The binder covered a patch of loops and helices on NrdH, a bacterial glutaredoxin-like protein. The patch ran from a cysteine-containing motif, across an exposed stretch of backbone, to a helix bearing neighbouring phenylalanines. All structures here were computed, and effects on binding were inferred from those models rather than measured.

Target sequence: MTAINIKSARVVIYTTLRCPHCQHLKRWLKRNKVPFLDFNVGKPGKMQKQFFEIGGQTVPLIVIGSNKFVGFNPNQLKKVLQREGLL

Starting binder, a 119-residue nanobody numbered sequentially along its chain: EVQLVESGGGLVQPGGSLRLSCAASGRTSGIYDMGWFRQAPGQEREFVALIIISSGRTDYSDSAKGRFTISRDNAKNTVYLQMNSLKPEDTGVYFCAALVGGGSSRFYWGQGTQVTVSS

Predicted complex (target, then binder):
Amino acid sequence: MTAINIKSARVVIYTTLRCPHCQHLKRWLKRNKVPFLDFNVGKPGKMQKQFFEIGGQTVPLIVIGSNKFVGFNPNQLKKVLQREGLL
Amino acid sequence: EVQLVESGGGLVQPGGSLRLSCAASGRTSGIYDMGWFRQAPGQEREFVALIIISSGRTDYSDSAKGRFTISRDNAKNTVYLQMNSLKPEDTGVYFCAALVGGGSSRFYWGQGTQVTVSS
Repeated sequence: MTAINIKSARVVIYTTLRCPHCQHLKRWLKRNKVPFLDFNVGKPGKMQKQFFEIGGQTVPLIVIGSNKFVGFNPNQLKKVLQREGLL
Repeated sequence: EVQLVESGGGLVQPGGSLRLSCAASGRTSGIYDMGWFRQAPGQEREFVALIIISSGRTDYSDSAKGRFTISRDNAKNTVYLQMNSLKPEDTGVYFCAALVGGGSSRFYWGQGTQVTVSS
């Protein structure tokens, strides 16, 4: 039995459009076939408000389960994704 | 790397006007946009207005449209919020914010300036 689950993308990233490190992160996730939700926080709205509420200040911000990671570190990210069964 | 200093807050009667200023200093060439948020006691910080530095395009919250105007003085790295037809619901601390680019992007905040709308 498969339930509809908004958690189907277990990786959430917070990004802006003019952010090279955000672009590198997205390319890496796509190349490794890791599904993710990309929340643009450069514009006011629900996603930016959520970003500030969780203490966000710098993008990219990566959220996997209860863990938050600032910036793009591919070695760290790979280890975390493997641990979570997402890679 | 970017400092933001707000001014212009105060006590005003309902229906009155105030003009807030936010002066940016430091590495201002990296600023993508500047804007205003506000926070009333016991409430979450909420968006009020922004201006995109490169184009001059503006955006407003529903509560600000028609009453507030954001503008800027390019020569002084300063943005303004002209607030007209003020209501008690506009009471709160108004924060200037800047989105600054680089490899990553970062939000910078001013200290806030108090606006009180009361008879």

At the outset, the binder's CDR3 loop hydrogen-bonded to the target's Thr16, His21, Gln57 and Val59. Framework and CDR2 side chains lay against the target's Pro44 and Phe52. Each step made one change to the binder and was compared with the baseline, the best design up to then.

Step 1 changed Tyr32 to Arg in CDR1, and the model said this weakened the interface. Tyrosine had rested against the target's Arg18 and hydrogen-bonded to its backbone. Arginine kept these contacts and also reached the backbone of Leu17, but it put a positive charge beside that of Arg18. Repulsion probably outweighed the added bond.

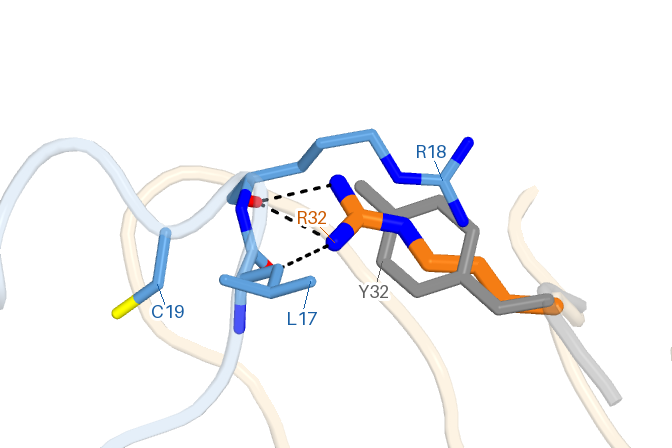
Tyr32 to Arg beside the target's Leu17, Arg18 and Cys19, with the old side chain in gray, the new one in orange and target residues in blue. In every panel, a dashed line is a polar contact in that particular model; the description keeps to bonds found in a majority of the models.

Step 2, Gly102 to Asn in CDR3, rendered the binder much less sticky in the prediction. Glycine had only grazed the target's Pro20, and the variant could not be placed reliably on the target. So slight a contact did not explain the loss, though the loop may have needed backbone angles that glycine adopts most easily.

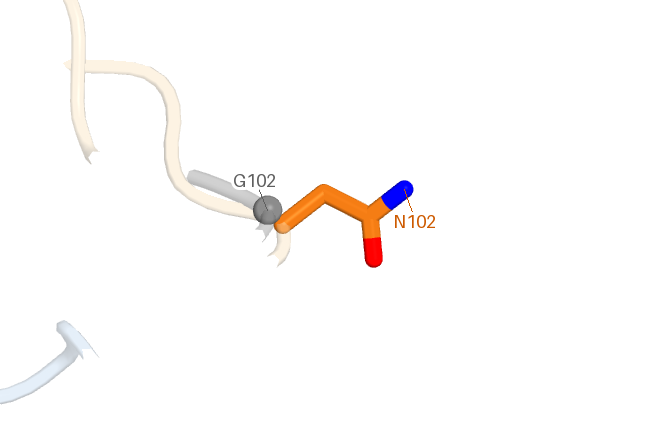
Gly102 to Asn, with no target residue near enough to be drawn.

Step 3 tested Phe107 to His, also in CDR3, and the computed verdict was a large loss. Phenylalanine had sat against the target's Val41, Phe51 and Phe52 while its backbone bonded to that of Gln57. The variant had no trustworthy binding position. Histidine's smaller, more polar ring was presumably a poor partner for that hydrophobic cluster.

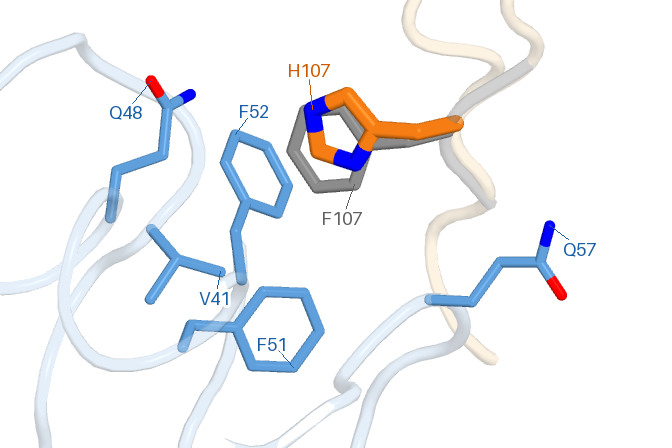
Phe107 to His, overlaid on the earlier pose, near the target's Val41, Phe51, Phe52 and Gln57.

In step 4, the Leu50 to Asp variant was predicted to be a far weaker binder than the baseline. This CDR2 leucine had lain against the target's Pro44, and without it the model settled on no dependable complex. Proline's ring offers a carboxylate nothing to bond with, so the change likely traded nonpolar contact for a poorly hydrated charge.

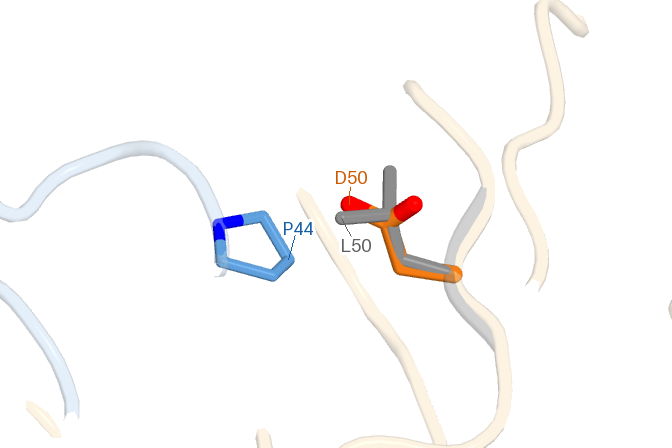
Leu50 to Asp, overlaid on the earlier pose, beside the target's Pro44.

In step 5, the Ser105 to Asn change in CDR3 badly hurt predicted binding. Serine had hydrogen-bonded to the target's Thr16 and paired its backbone with that of Val59. Asparagine can also make hydrogen bonds, yet the variant's placement was uncertain. Polarity alone was apparently not enough here.

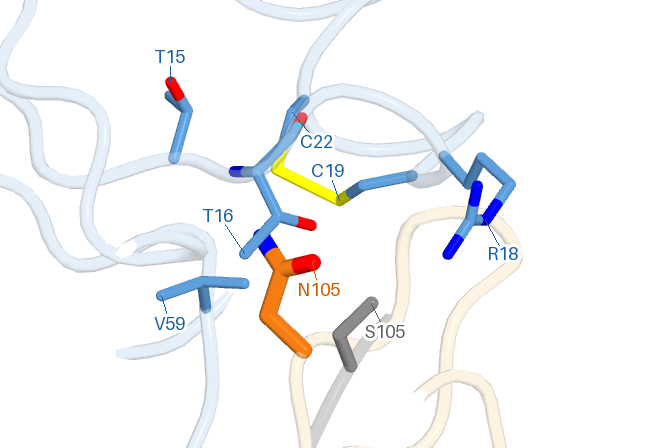
Ser105 to Asn, overlaid on the earlier pose, near the target's Thr16, Arg18, Cys19 and Val59.

With Phe107 to Lys in step 6, the modelled grip on the target loosened sharply. No credible arrangement emerged to replace the ring's contacts with the target's Val41, Phe51 and Phe52. Lysine has a hydrocarbon stem, but it lacks a flat face, and its charged tip would be costly to bury there.

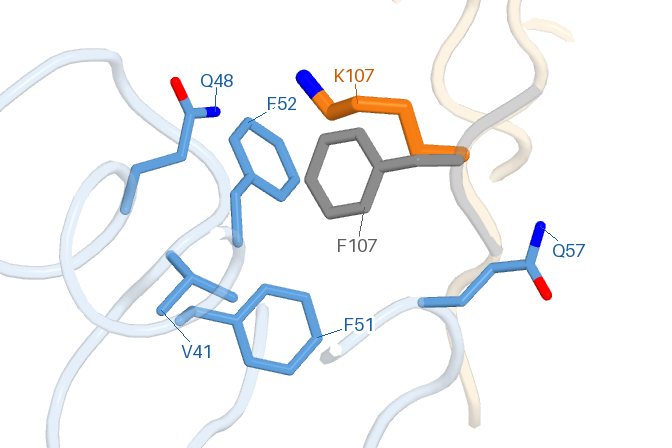
Phe107 to Lys, overlaid on the earlier pose, near the target's Val41, Phe51 and Phe52.

Step 7 changed Gly103 to Leu in CDR3, and the model said this strengthened the interface. Glycine had offered only a backbone hydrogen bond to the target's His21. Leucine preserved it and laid a side chain against Pro20 and His21. Covering those rings with nonpolar surface was the likely benefit, and Leu103 entered the baseline.

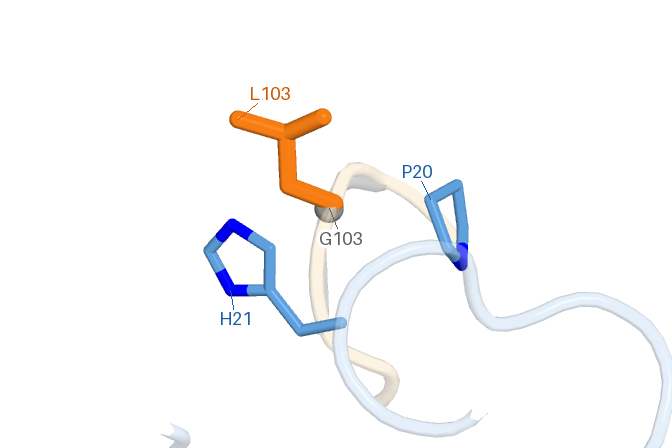
Gly103 to Leu beside the target's Pro20 and His21.

Step 8, Phe107 to Asn, left the binder far less sticky in the model, with no well-defined position on the target. A short, polar amide could hardly cover the target's Val41, Phe51 and Phe52 as the ring had. This fitted the results for histidine and lysine.

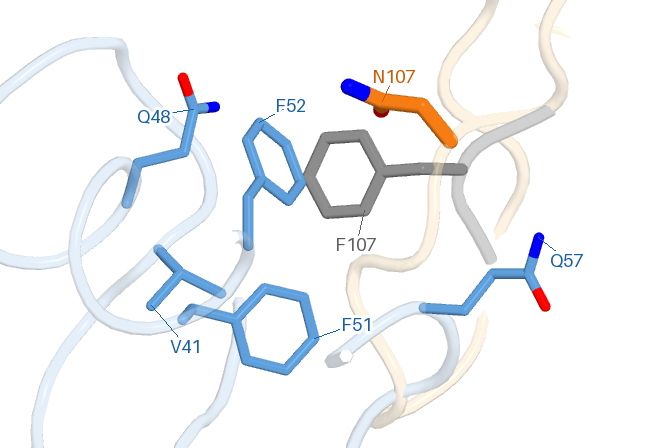
Phe107 to Asn, overlaid on the earlier pose, near the target's Val41, Phe51 and Phe52.

Step 9 tested Leu99 to Ser near the start of CDR3, and the predicted verdict was a heavy loss. Leucine had only brushed the target's Gly42, yet the variant gave no reliable complex. Target contacts did not account for this. The leucine may instead have supported the loop from within the nanobody.

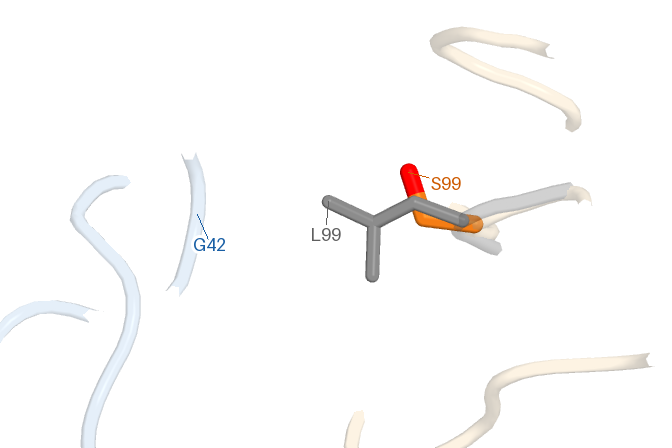
Leu99 to Ser, overlaid on the earlier pose, near the target's Gly42.

In step 10, the Leu103 to Phe variant was computed to bind much more weakly than the baseline. Leucine had fitted against the target's Pro20 and His21, whereas the phenylalanine variant could not be positioned with confidence. Since leucine had beaten glycine, the site seemed to welcome a moderate nonpolar side chain but not a larger, rigid ring.

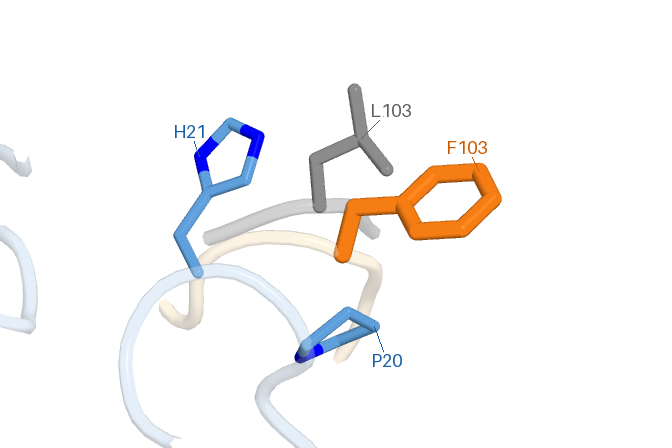
Leu103 to Phe beside the target's Pro20 and His21.

In step 11, the Gly102 to Arg change severely hurt modelled binding. Glycine had been in marginal contact with the target's Arg18 and Pro20, and the variant's binding position was unresolved. Repulsion from Arg18 was conceivable, but neutral asparagine had also done badly, so losing the glycine was the simpler explanation.

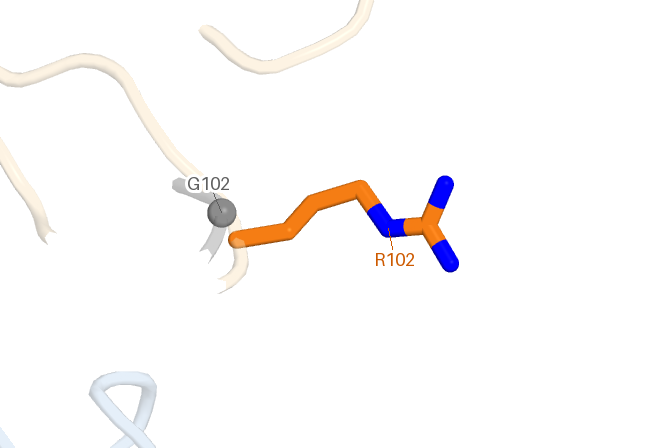
Gly102 to Arg, with no target residue within drawing range.

With Leu99 to Thr in step 12, the predicted grip loosened greatly. As with serine, no convincing complex formed, and the faint contact with the target's Gly42 offered little explanation. Threonine's extra methyl group apparently could not substitute for leucine's longer, wholly nonpolar side chain.

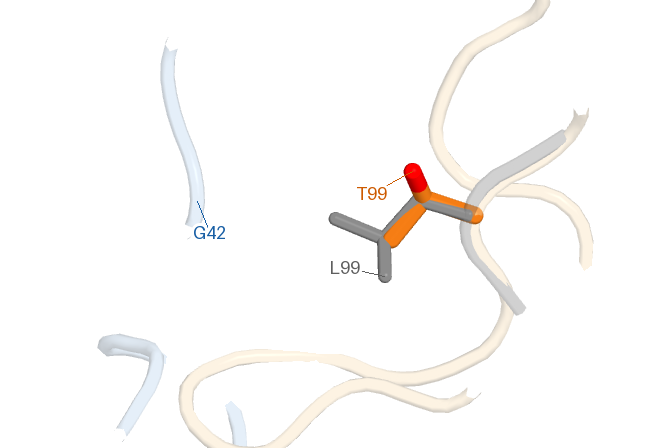
Leu99 to Thr, overlaid on the earlier pose, near the target's Gly42.

Step 13 changed Phe107 to Trp, and the model said this greatly strengthened the interface. Tryptophan met the same target residues, Val41, Phe51 and Phe52, and kept the backbone bond to Gln57. With the partners unchanged, the gain probably came from the broader ring covering them more fully. Trp107 joined Leu103 in the baseline.

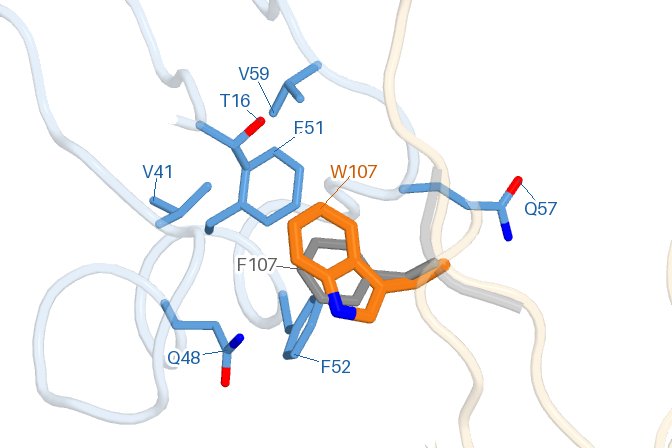
Phe107 to Trp among the target's Val41, Phe51, Phe52, Gln57 and Val59.

Step 14, Trp107 to Met, made the binder much less sticky by prediction. Tryptophan had been seated on the target's Val41, Phe51 and Phe52, while the methionine variant found no dependable seat. Methionine is hydrophobic but slim and flexible, which suggested that the cluster needed a broad aromatic face as well as nonpolar character.

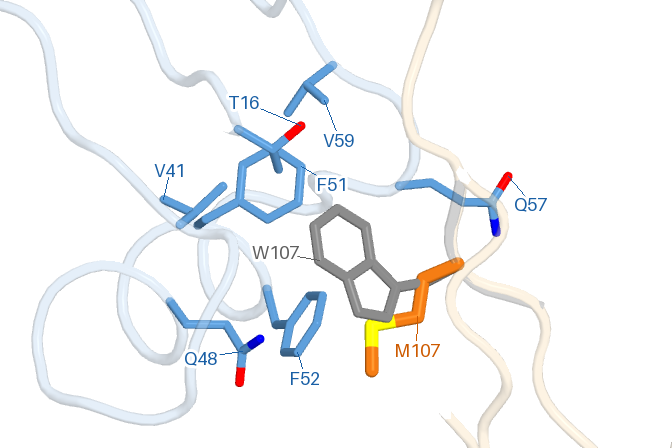
Trp107 to Met, overlaid on the earlier pose, near the target's Val41, Phe51 and Phe52.

Step 15 tested Ser105 to Thr, and the computed verdict was a loss. Threonine kept the backbone pairing with the target's Val59 and touched Cys19 and Val59, but it hydrogen-bonded to the backbone of Arg18 in place of Thr16. Nearby, the binder's Arg106 gained contact with Thr58, while Leu103 left Pro20 and Ser104 lost its bond to the Val59 backbone. The branched side chain seemed to have nudged the loop out of its better fit.

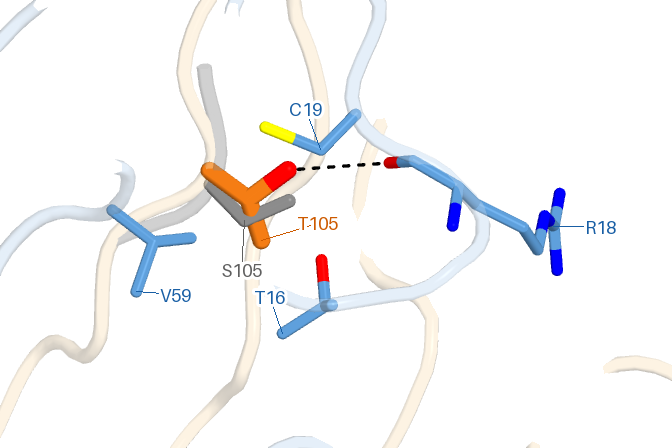
Ser105 to Thr among the target's Thr16, Arg18, Cys19 and Val59.

In step 16, the Ser105 to Asp variant was predicted to be a stronger binder than the baseline. Aspartate retained serine's bonds to the target's Thr16 and the Val59 backbone. The binder's Trp107 gained contact with Val59, although Arg106 lost its hydrogen bond to Gln57. Similarly sized asparagine had fared badly on an earlier baseline, so the carboxylate may have mattered, perhaps as a stronger hydrogen-bond acceptor for Thr16. Asp105 was carried forward.

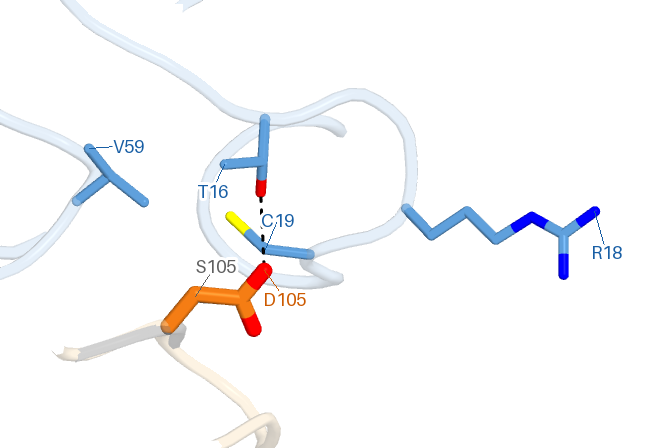
Ser105 to Asp among the target's Thr16, Arg18, Cys19 and Val59.

In step 17, the Gly102 to Glu change hurt predicted binding. Glutamate, like glycine, scarcely reached the target's Pro20, and the binder's Arg106 regained its bond to Gln57. These contacts did not explain the decline. Neutral, positive and negative replacements had all fallen short, which pointed to a role for glycine in shaping the loop.

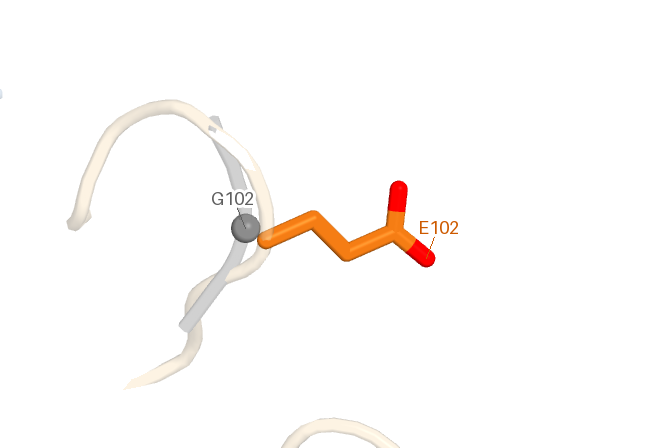
Gly102 to Glu, with no target residue close enough to be shown.

The best design overall was that of step 16, carrying Gly103 to Leu, Ser105 to Asp and Phe107 to Trp. Its interface was modelled with confidence, and it was predicted to bind far better than the starting nanobody.

Final sequence: EVQLVESGGGLVQPGGSLRLSCAASGRTSGIYDMGWFRQAPGQEREFVALIIISSGRTDYSDSAKGRFTISRDNAKNTVYLQMNSLKPEDTGVYFCAALVGGLSDRWYWGQGTQVTVSS

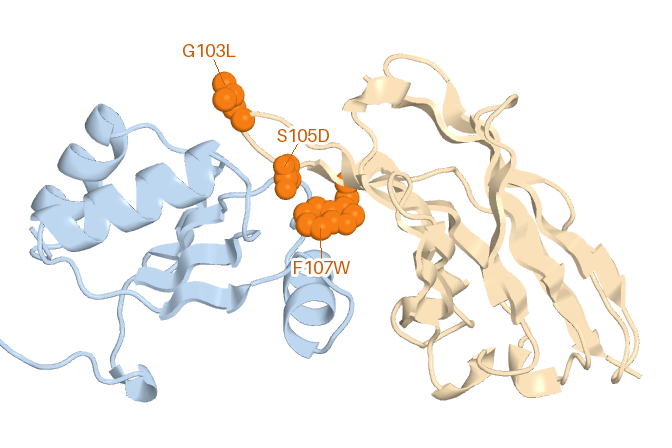
The whole final complex, with the target in pale blue, the binder in pale orange and the side chains that differ from the start as orange spheres.

For this target, the predictions favored a CDR3 that bonded its backbone to the target's His21, Gln57 and Val59 and presented closely matched side chains. Binder position 107 called for a large, hydrophobic aromatic ring, best of all tryptophan, against the target's Val41, Phe51, Phe52 and Val59. Position 103 suited leucine against Pro20 and His21. Position 105 suited an unbranched attachment to the backbone and a short reach to Thr16, with aspartate ahead of serine. The binder's Leu50 and Phe47 covered Pro44, Phe37 and Trp109 flanked Phe52, and Ser104 bonded to His21 and Val59, though of these only Leu50 was tested.

The predictions also favored keeping the binder's Gly102 and Leu99, despite their slight contact with the target. They argued against polar, charged or slender side chains at 107, phenylalanine at 103, asparagine or threonine at 105, aspartate at 50, and a positive charge at 32 beside the target's Arg18.